# Interface mutations in a minibinder directed at the ribonuclease P protein

The surface covered by the binder spanned two helices of the target, the strands beside them and several loops, and it mixed hydrophobic side chains with many lysines and arginines. The target was the protein component of bacterial ribonuclease P, the enzyme that trims the 5′ leader from precursor tRNA.

Target sequence: MKQTFPKKEHLKRKKILDKLFAEKNKISAYPLLLFYVETSLPEEEVQIQAGVSVAKRNHKLAVIRNRIKRLMREVYRKNKTQFQTNDKTYAFMFIYTGREVPVIDELEKAMVKLITKFNTKVTSENQNTPL

Starting minibinder, 71 residues: QPPVTKAELAAILEGQKEVSGEALDLLYRYLRQQGIEISEEVEEKVAIVIESRDYFESMSEMIDYIVKIVQ

Predicted starting complex, target first:
């Protein structure tokens, strides 16, 4: 059970980017987007490699973007165990698309909504796959 | 207004751990020069790739990757 967000859980592989863009799995809960792909990961213990990003059109100052990314990582770290991966491994990329600098409660509400949508979608897919 | 070259853009990006708004504007000008319309989908892909800049051997390689995946 991991309650931290160590560097080995961060998205670090170019090959994973190729898969992420090819599969187009996207879930929205404004002001957050989640892109995800099921893929093997280089670290044996890691179920999710995740990255955070900010849509730069709306936030041109790097210090502001870095503040938003820190809030996103905090919210992810606190809630990441709620993603039901069902023994599969994933690459995640979160994007903040809001026009204003968020408060942490807004981001947490959106993260919980993303988790609910992800879990519903993955559970539905598992029910449709014969064992 | 002179065109943005890949070499100039790469050099600017190499000097910045955190991409400035000015460097982003230059990147988008470069993409437009390549015939790419800047949509929300393009912006999403660019944001993802820039966050993963450490996986590229150079900023020139990263720029080429961006052009490839947004076409």
């Amino acid at each position: 059970m991991k309650q931290t967000f160590p560097k080995k859980e961060h998205l670090k592989r170019k090959k994973i980017l190729d898969k992420l863009f090819a599969e187009k799995n996207k879930i929205s809960a404004y002001p957050l987007l989640l892109f995800y792909v099921e893929t093997s990961l280089p670290e044996e213990e890691v179920q999710i490699q995740a990255g955070v990003s900010v849509a730069k059109r709306n936030h041109k100052l790097a210090v502001i973007r870095n503040r938003i990314k820190r809030l996103m990582r905090e919210v992810y770290r606190k809630n990441k165990t709620q993603f039901q991966t069902n023994d599969k491994t994933y690459a995640f990329m979160f994007i903040y698309t809001g026009r204003e600098v968020p408060v942490i409660d807004e981001l947490e509400k959106a993260m919980v909504k993303l988790i609910t949508k992800f879990n519903t979608k993955v559970t539905s897919e598992n029910q449709n796959t014969p064992l | 207004q002179p065109p943005v070259t890949k070499a100039e853009l790469a050099a600017i990006l190499e000097g910045q751990k955190e991409v400035s708004g000015e460097a982003l504007d230059l990147l988008y000008r470069y993409l437009r020069q390549q015939g790419i319309e800047i949509s929300e989908e393009v912006e999403e892909k660019v944001a993802i790739v820039i966050e993963s800049r450490d996986y590229f051997e150079s900023m020139s390689e990263m720029i080429d990757y961006i052009v490839k995946i947004v076409q």

The binder's third helix lay across this surface, flanked by contacts from its second and fourth helices and nearby loops. Each step mutated the current lead, the best design up to that point, and was judged against it. All structures were predicted, and every effect came from comparing modelled interfaces, with nothing measured.

## 1. E18Y and S52D

Predicted binding of the target deteriorated after E18Y and S52D. In the binder loop before helix 2, E18 had formed a salt bridge with target K69, whereas tyrosine only grazed target N66. On helix 3, position 52 exchanged packing against target L17 for a salt bridge with R13. Either mutation could have been responsible, and neither was kept.

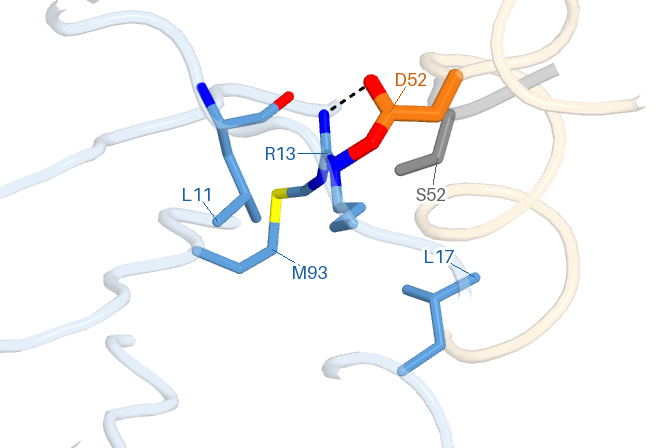
S52D beside target L11, R13, L17 and M93, with the old side chain gray, the new one orange and target residues blue. Here and below, any dashes link polar atoms that lie close in one sampled model; a bond that most other predictions lack is treated as absent in the text.

## 2. S52F

S52F was tried, and binding to the target rose in the model. Serine had rested against target L17 alone, while phenylalanine also reached L11, K12, R13, K14, I16 and M93. The ring probably filled a largely hydrophobic recess, outweighing a lost contact between binder Y65 and target F21. This design became the current lead.

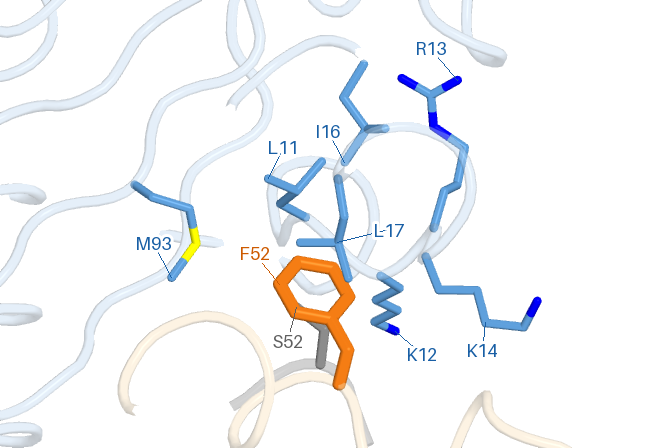
S52F among target L11, K12, R13, K14, I16, L17 and M93.

## 3. V19P

Following V19P, predicted affinity increased relative to the current lead. Both residues made a backbone hydrogen bond to target R65, but neighbouring binder E18 now lay against R65 and formed salt bridges with it and with target K69. Proline restricts the backbone and may have held the loop in a suitable shape. The mutation was carried forward with S52F.

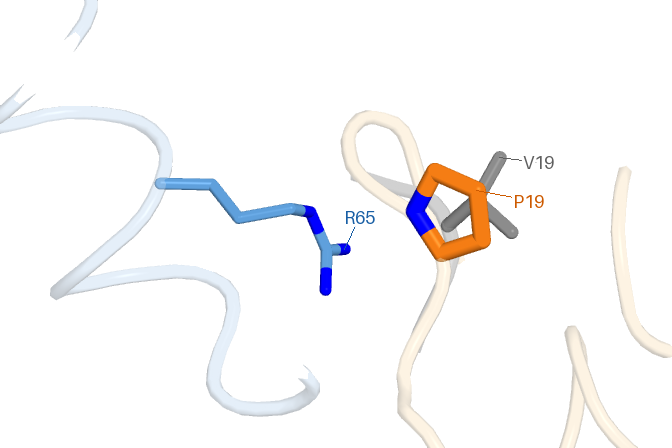
V19P beside target R65.

## 4. A47R and F52L

Modelled binding deteriorated sharply after A47R and F52L. On helix 3, A47 had made a backbone hydrogen bond to target S53, and F52 had occupied the recess. The mutant could not be placed reliably on the target, so its contacts were unknown. Arginine may have crowded the target strand, but its effect was not isolated, and the pair was discarded.

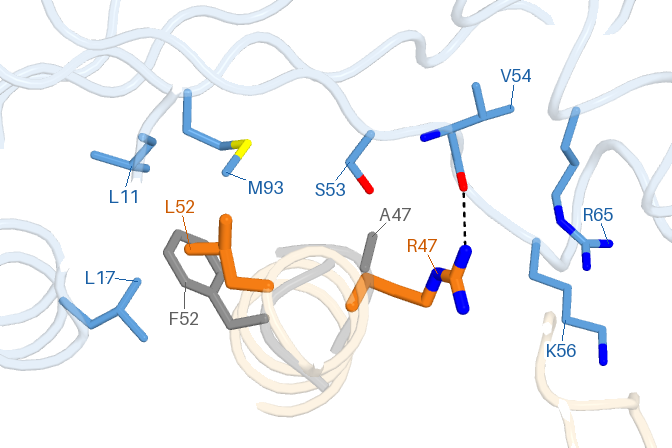
F52L and A47R with target L11, L17, S53, V54, K56, R65 and M93.

## 5. E43A

When E43A was tried, computed binding dropped. The helix 3 glutamate had lain against target R57 and paired with its charge, whereas alanine scarcely reached it. Losing both the length and the charge of the side chain was the likely cost, and E43 was retained.

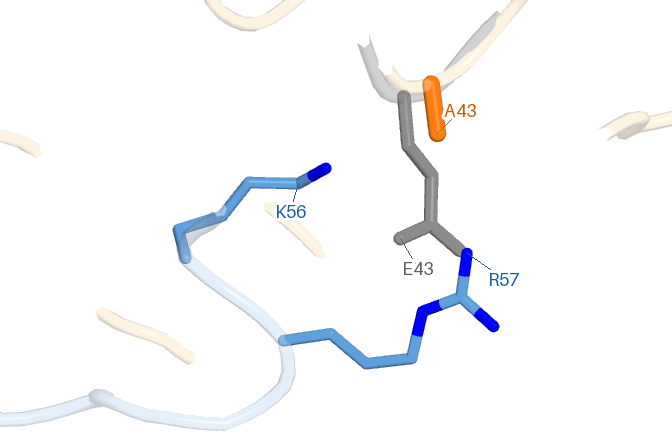
E43A beside target K56 and R57.

## 6. E44D and E61D

With E44D and E61D, expected affinity fell below that of the current lead. E44, on helix 3, had formed a salt bridge with target K26 and touched L33, F35 and I95. Aspartate kept only I95 and paired with target R57 instead. On helix 4, D61 lost the glutamate's salt bridge to target K14. Shorter reach at either site could have explained the result, and neither mutation was kept.

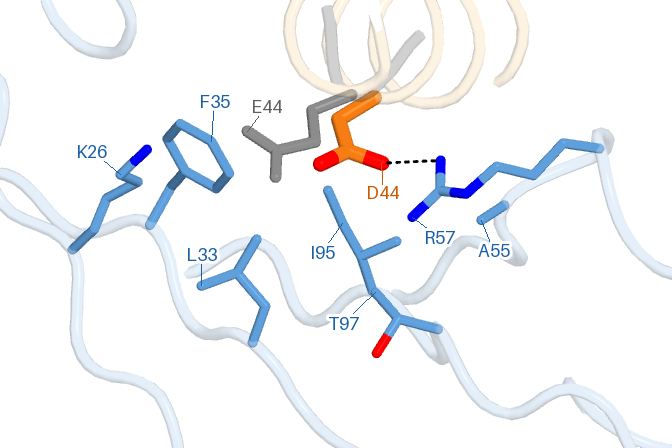
E44D with target K26, L33, F35, R57 and I95.

## 7. S20L

Predicted binding weakened after S20L. Serine and leucine at this loop position both merely brushed target K60, but adjacent binder G21 lost its main-chain hydrogen bond to K60, and binder F52 lost contact with target I16. The cost therefore seemed indirect, perhaps arising from a shifted loop. Serine stayed.

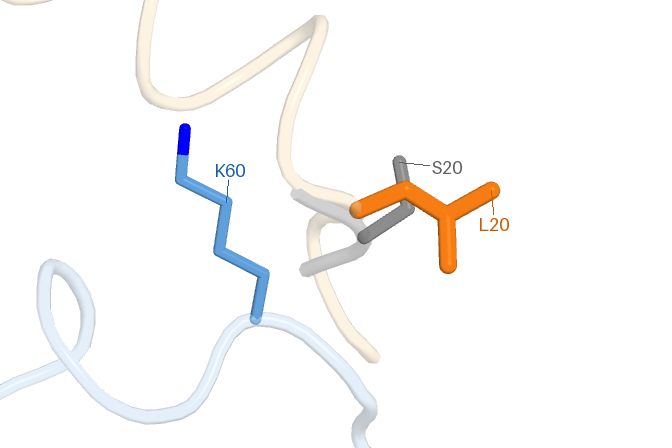
S20L beside target K60.

## 8. K68R

K68R was tried, and binding held steady in the model. The helix 4 lysine had only skimmed target D18, and arginine found no lasting partner, consistent with a conservative exchange at the rim of the interface. The current lead was unchanged.

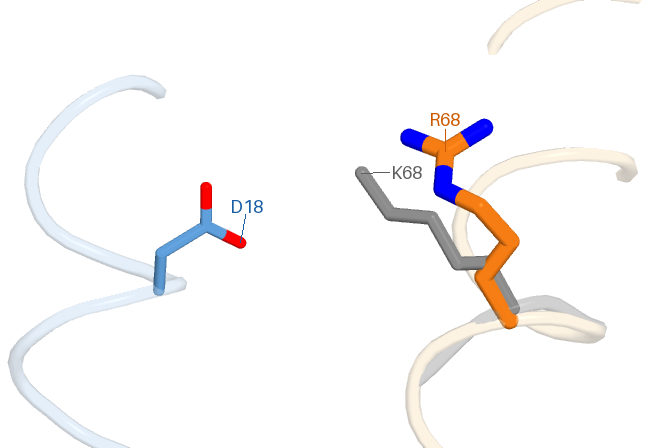
K68R beside target D18.

## 9. F52I

Following F52I, predicted affinity decreased greatly against the current lead. Isoleucine still met target L11, K14 and L17 but lost K12, R13, I16 and M93. Along helix 3, binder A47 lost its hydrogen bond to target S53, and binder I50 parted from target K56. The shorter, β-branched side chain apparently fitted the recess poorly and disturbed the seating of the helix. F52 was retained.

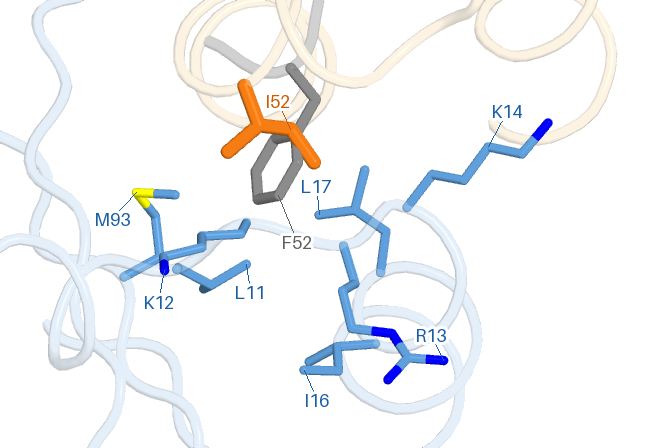
F52I among target L11, K12, R13, K14, I16, L17 and M93.

## 10. F52R and E61F

Computed binding remained comparable after F52R and E61F. Of the ring's partners, arginine kept target L17 and M93, and it added a hydrogen bond to the backbone of target A50. F61 lost the salt bridge to target K14 and made no stable contact. Arginine's long aliphatic stem and polar tip may have offset the losses, although the pairing left this uncertain. Neither mutation was adopted.

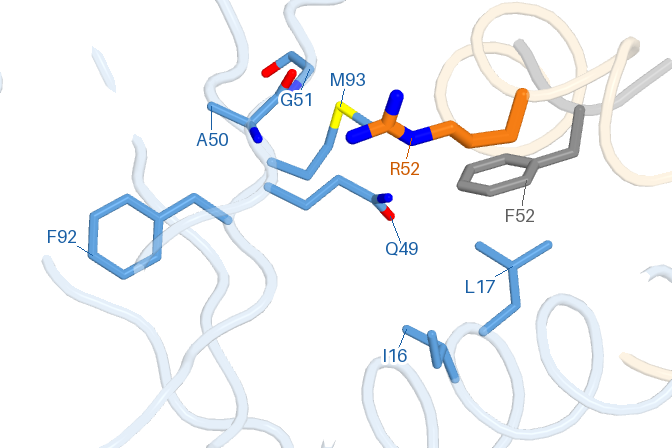
F52R with target I16, L17, A50 and M93.

## 11. P19S and F52L

P19S and F52L were tried together, and modelled binding dropped. Serine preserved the backbone hydrogen bond to target R65, but binder E18 lost its hold on that arginine, supporting the proposed role of proline. Leucine touched only target L17 and M93, leaving much of the recess uncovered. Both changes may have contributed, and both were rejected.

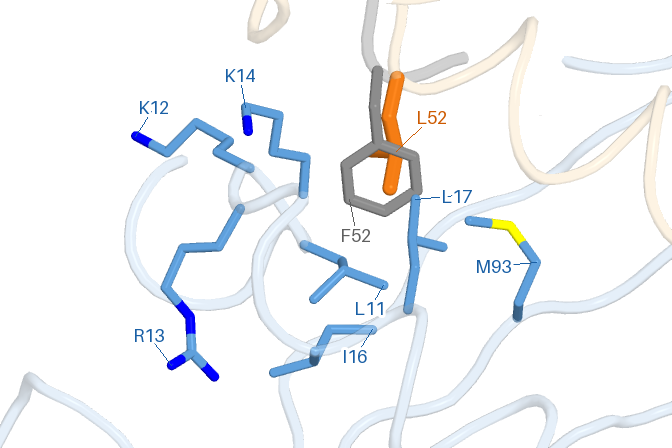
F52L among target L11, K12, R13, K14, I16, L17 and M93.

## 12. E18K

After E18K, expected affinity decreased relative to the current lead. Glutamate had rested against target A62 and R65 and formed salt bridges with R65 and K69, while lysine met only N66. A positive charge was presumably ill suited to this basic target helix, and E18 stayed.

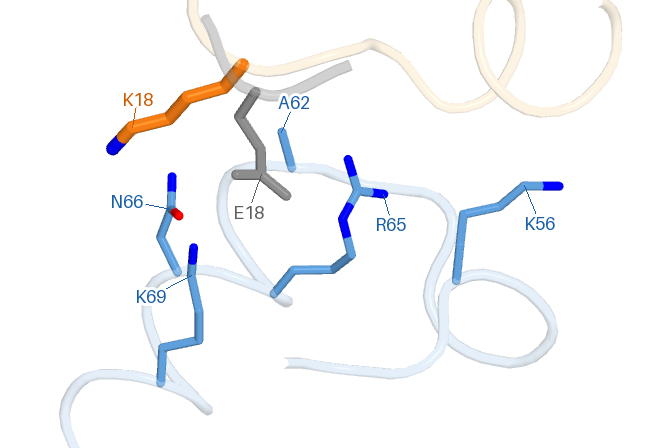
E18K with target K56, A62, R65, N66 and K69.

## 13. E51D

Predicted binding deteriorated severely after E51D. At this helix 3 position, aspartate preserved the hydrogen bond to target S53 and the salt bridges with K56 and K69, but no longer packed against S53 or M93. Binder E44, A47 and I48 also lost contacts. Glutamate's extra methylene probably allowed the charges to pair while the helix stayed seated, and E51 was retained.

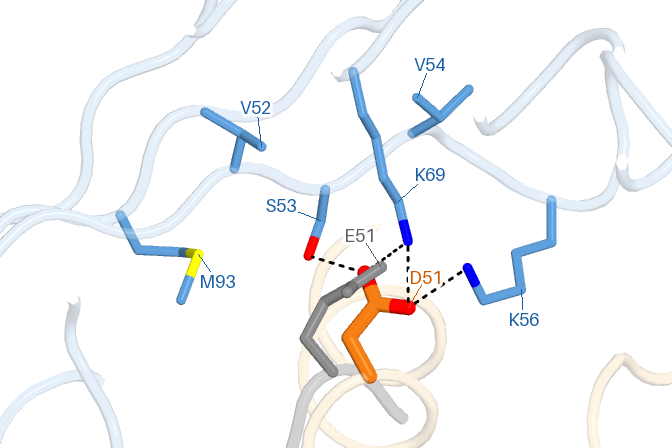
E51D with target S53, K56, K69 and M93.

## 14. E44A and I69V

When E44A and I69V were tried, binding dropped in the model. Alanine kept contact with target F35 and I95 but lost L33 and the salt bridge to K26, which binder E41 took over. On helix 4, valine touched target F21 as isoleucine had. Either smaller side chain may have loosened the packing, and the pair was set aside.

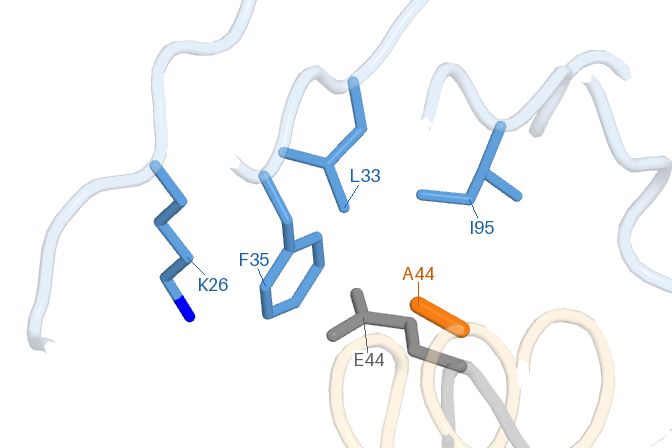
E44A with target K26, L33, F35 and I95.

## 15. E44L and Y55D

Following E44L and Y55D, predicted affinity increased over the current lead. Leucine kept only target L33 among the glutamate's partners. Near the end of helix 3, Y55 had by then touched only target K12, whereas aspartate lay against R13 and K14 and hydrogen-bonded to the K14 backbone. Binder V49 also gained contact with target L17. A hydrophobic residue plausibly suited the strand, and an acid the basic segment, but neither could be credited alone. Both were carried forward.

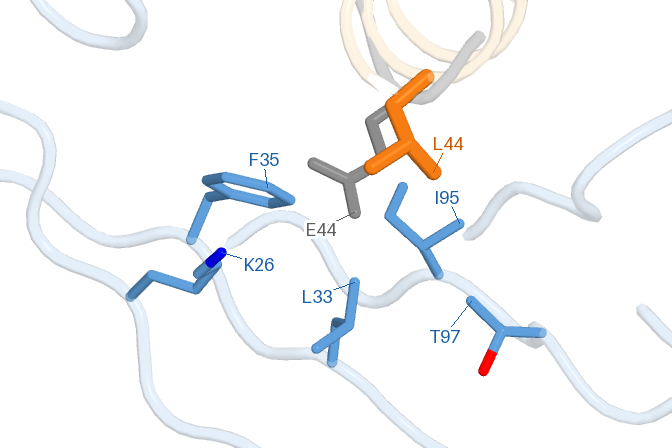
E44L with target K26, L33, F35, I95 and T97.

## 16. P19W and K68N

Modelled binding worsened after P19W and K68N. Tryptophan maintained the backbone hydrogen bond to target R65, yet binder E18 lost its packing there and its salt bridges with target K56 and K69. Asparagine gave up only a marginal contact with target D18. Removal of the proline seemed the likelier cause, though it was not isolated, and neither mutation was kept.

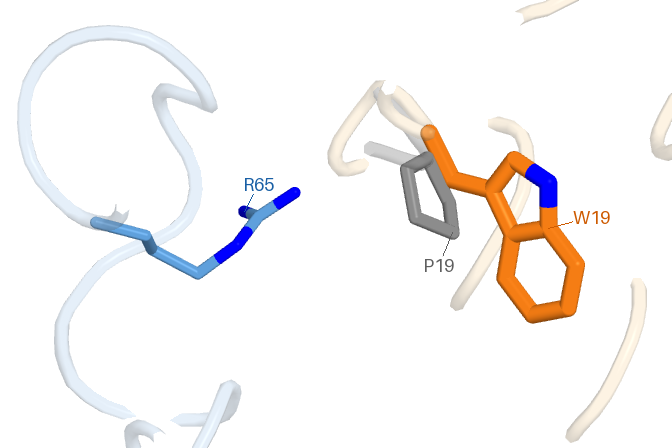
P19W beside target R65.

## 17. E61R and I69F

E61R and I69F were tried on helix 4, and computed binding fell. Arginine forfeited the salt bridge to target K14. Phenylalanine kept target F21 and also reached L17, but binder V49 and I50 lost contact with target F21 and K56, respectively. Charge repulsion or crowding could have been responsible, and the current lead stood.

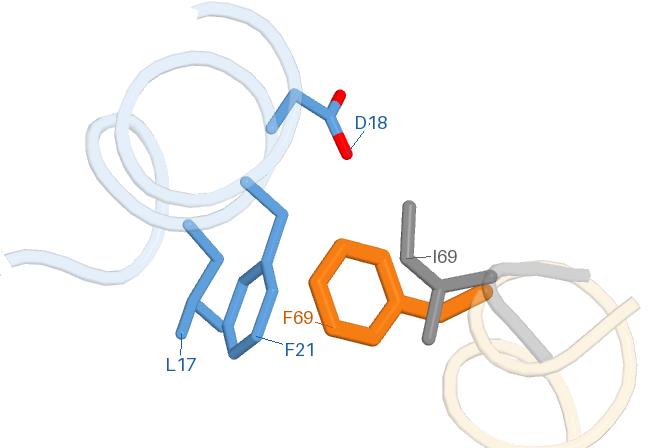
I69F with target L17, D18 and F21.

## 18. F56E

With F56E, expected affinity fell far below that of the current lead. In the loop after helix 3, phenylalanine had covered target K14 and L17, whereas glutamate made no persistent contact. Distant contacts changed too, with binder L44 leaving target L33, which suggested that the ring had helped position the whole binder. F56 was retained.

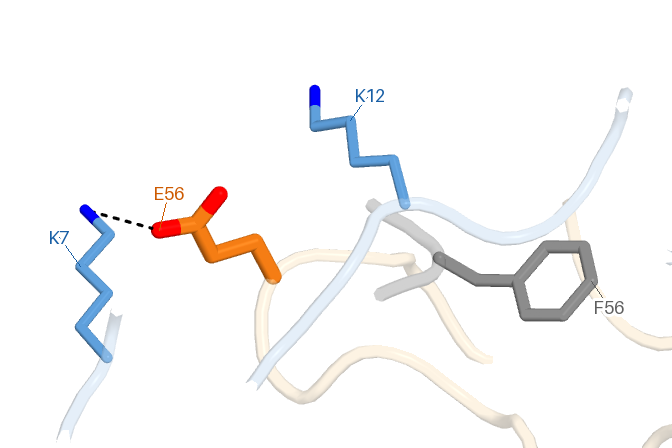
F56E with target K7 and K12, the old binder superimposed on the new pose.

## The final design and the preferences of the target

The best design carried V19P, E44L, S52F and Y55D. It was predicted to bind far better than the starting minibinder, and its interface was modelled with confidence.

Final sequence: QPPVTKAELAAILEGQKEPSGEALDLLYRYLRQQGIEISEEVELKVAIVIEFRDDFESMSEMIDYIVKIVQ

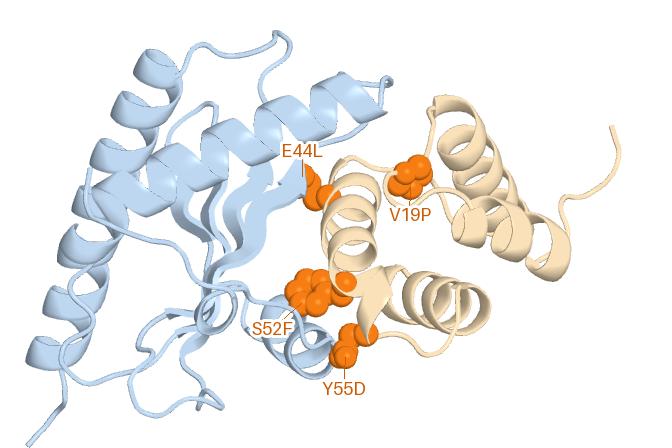
The final complex, with the target pale blue, the binder pale orange and side chains that differ from the start as orange spheres.

The predictions favoured a hydrophobic centre bordered by acidic side chains. Binder F52 and F56 covered the region around target L17, and each was supported by a single mutation. Binder I48, V49, Y65 and I69 extended the packing over target L17, F21 and the adjoining strands, although none was tested alone. Glutamate was favoured at binder positions 18, 43 and 51, facing the target's lysines and arginines, and at position 51 length mattered even when charge was preserved. Proline was preferred at binder position 19, apparently to present E18, while L44 and D55 were favoured as a pair.

The predictions argued against reversing the charge of binder E18, shortening E43 or E51, and placing leucine at position 20, isoleucine at 52 or glutamate at 56. Leucine at 52 and arginine at 47 also fared poorly, but only paired mutations tested them. Arginine was the only replacement for F52 that maintained predicted binding, and it did so in combination with E61F.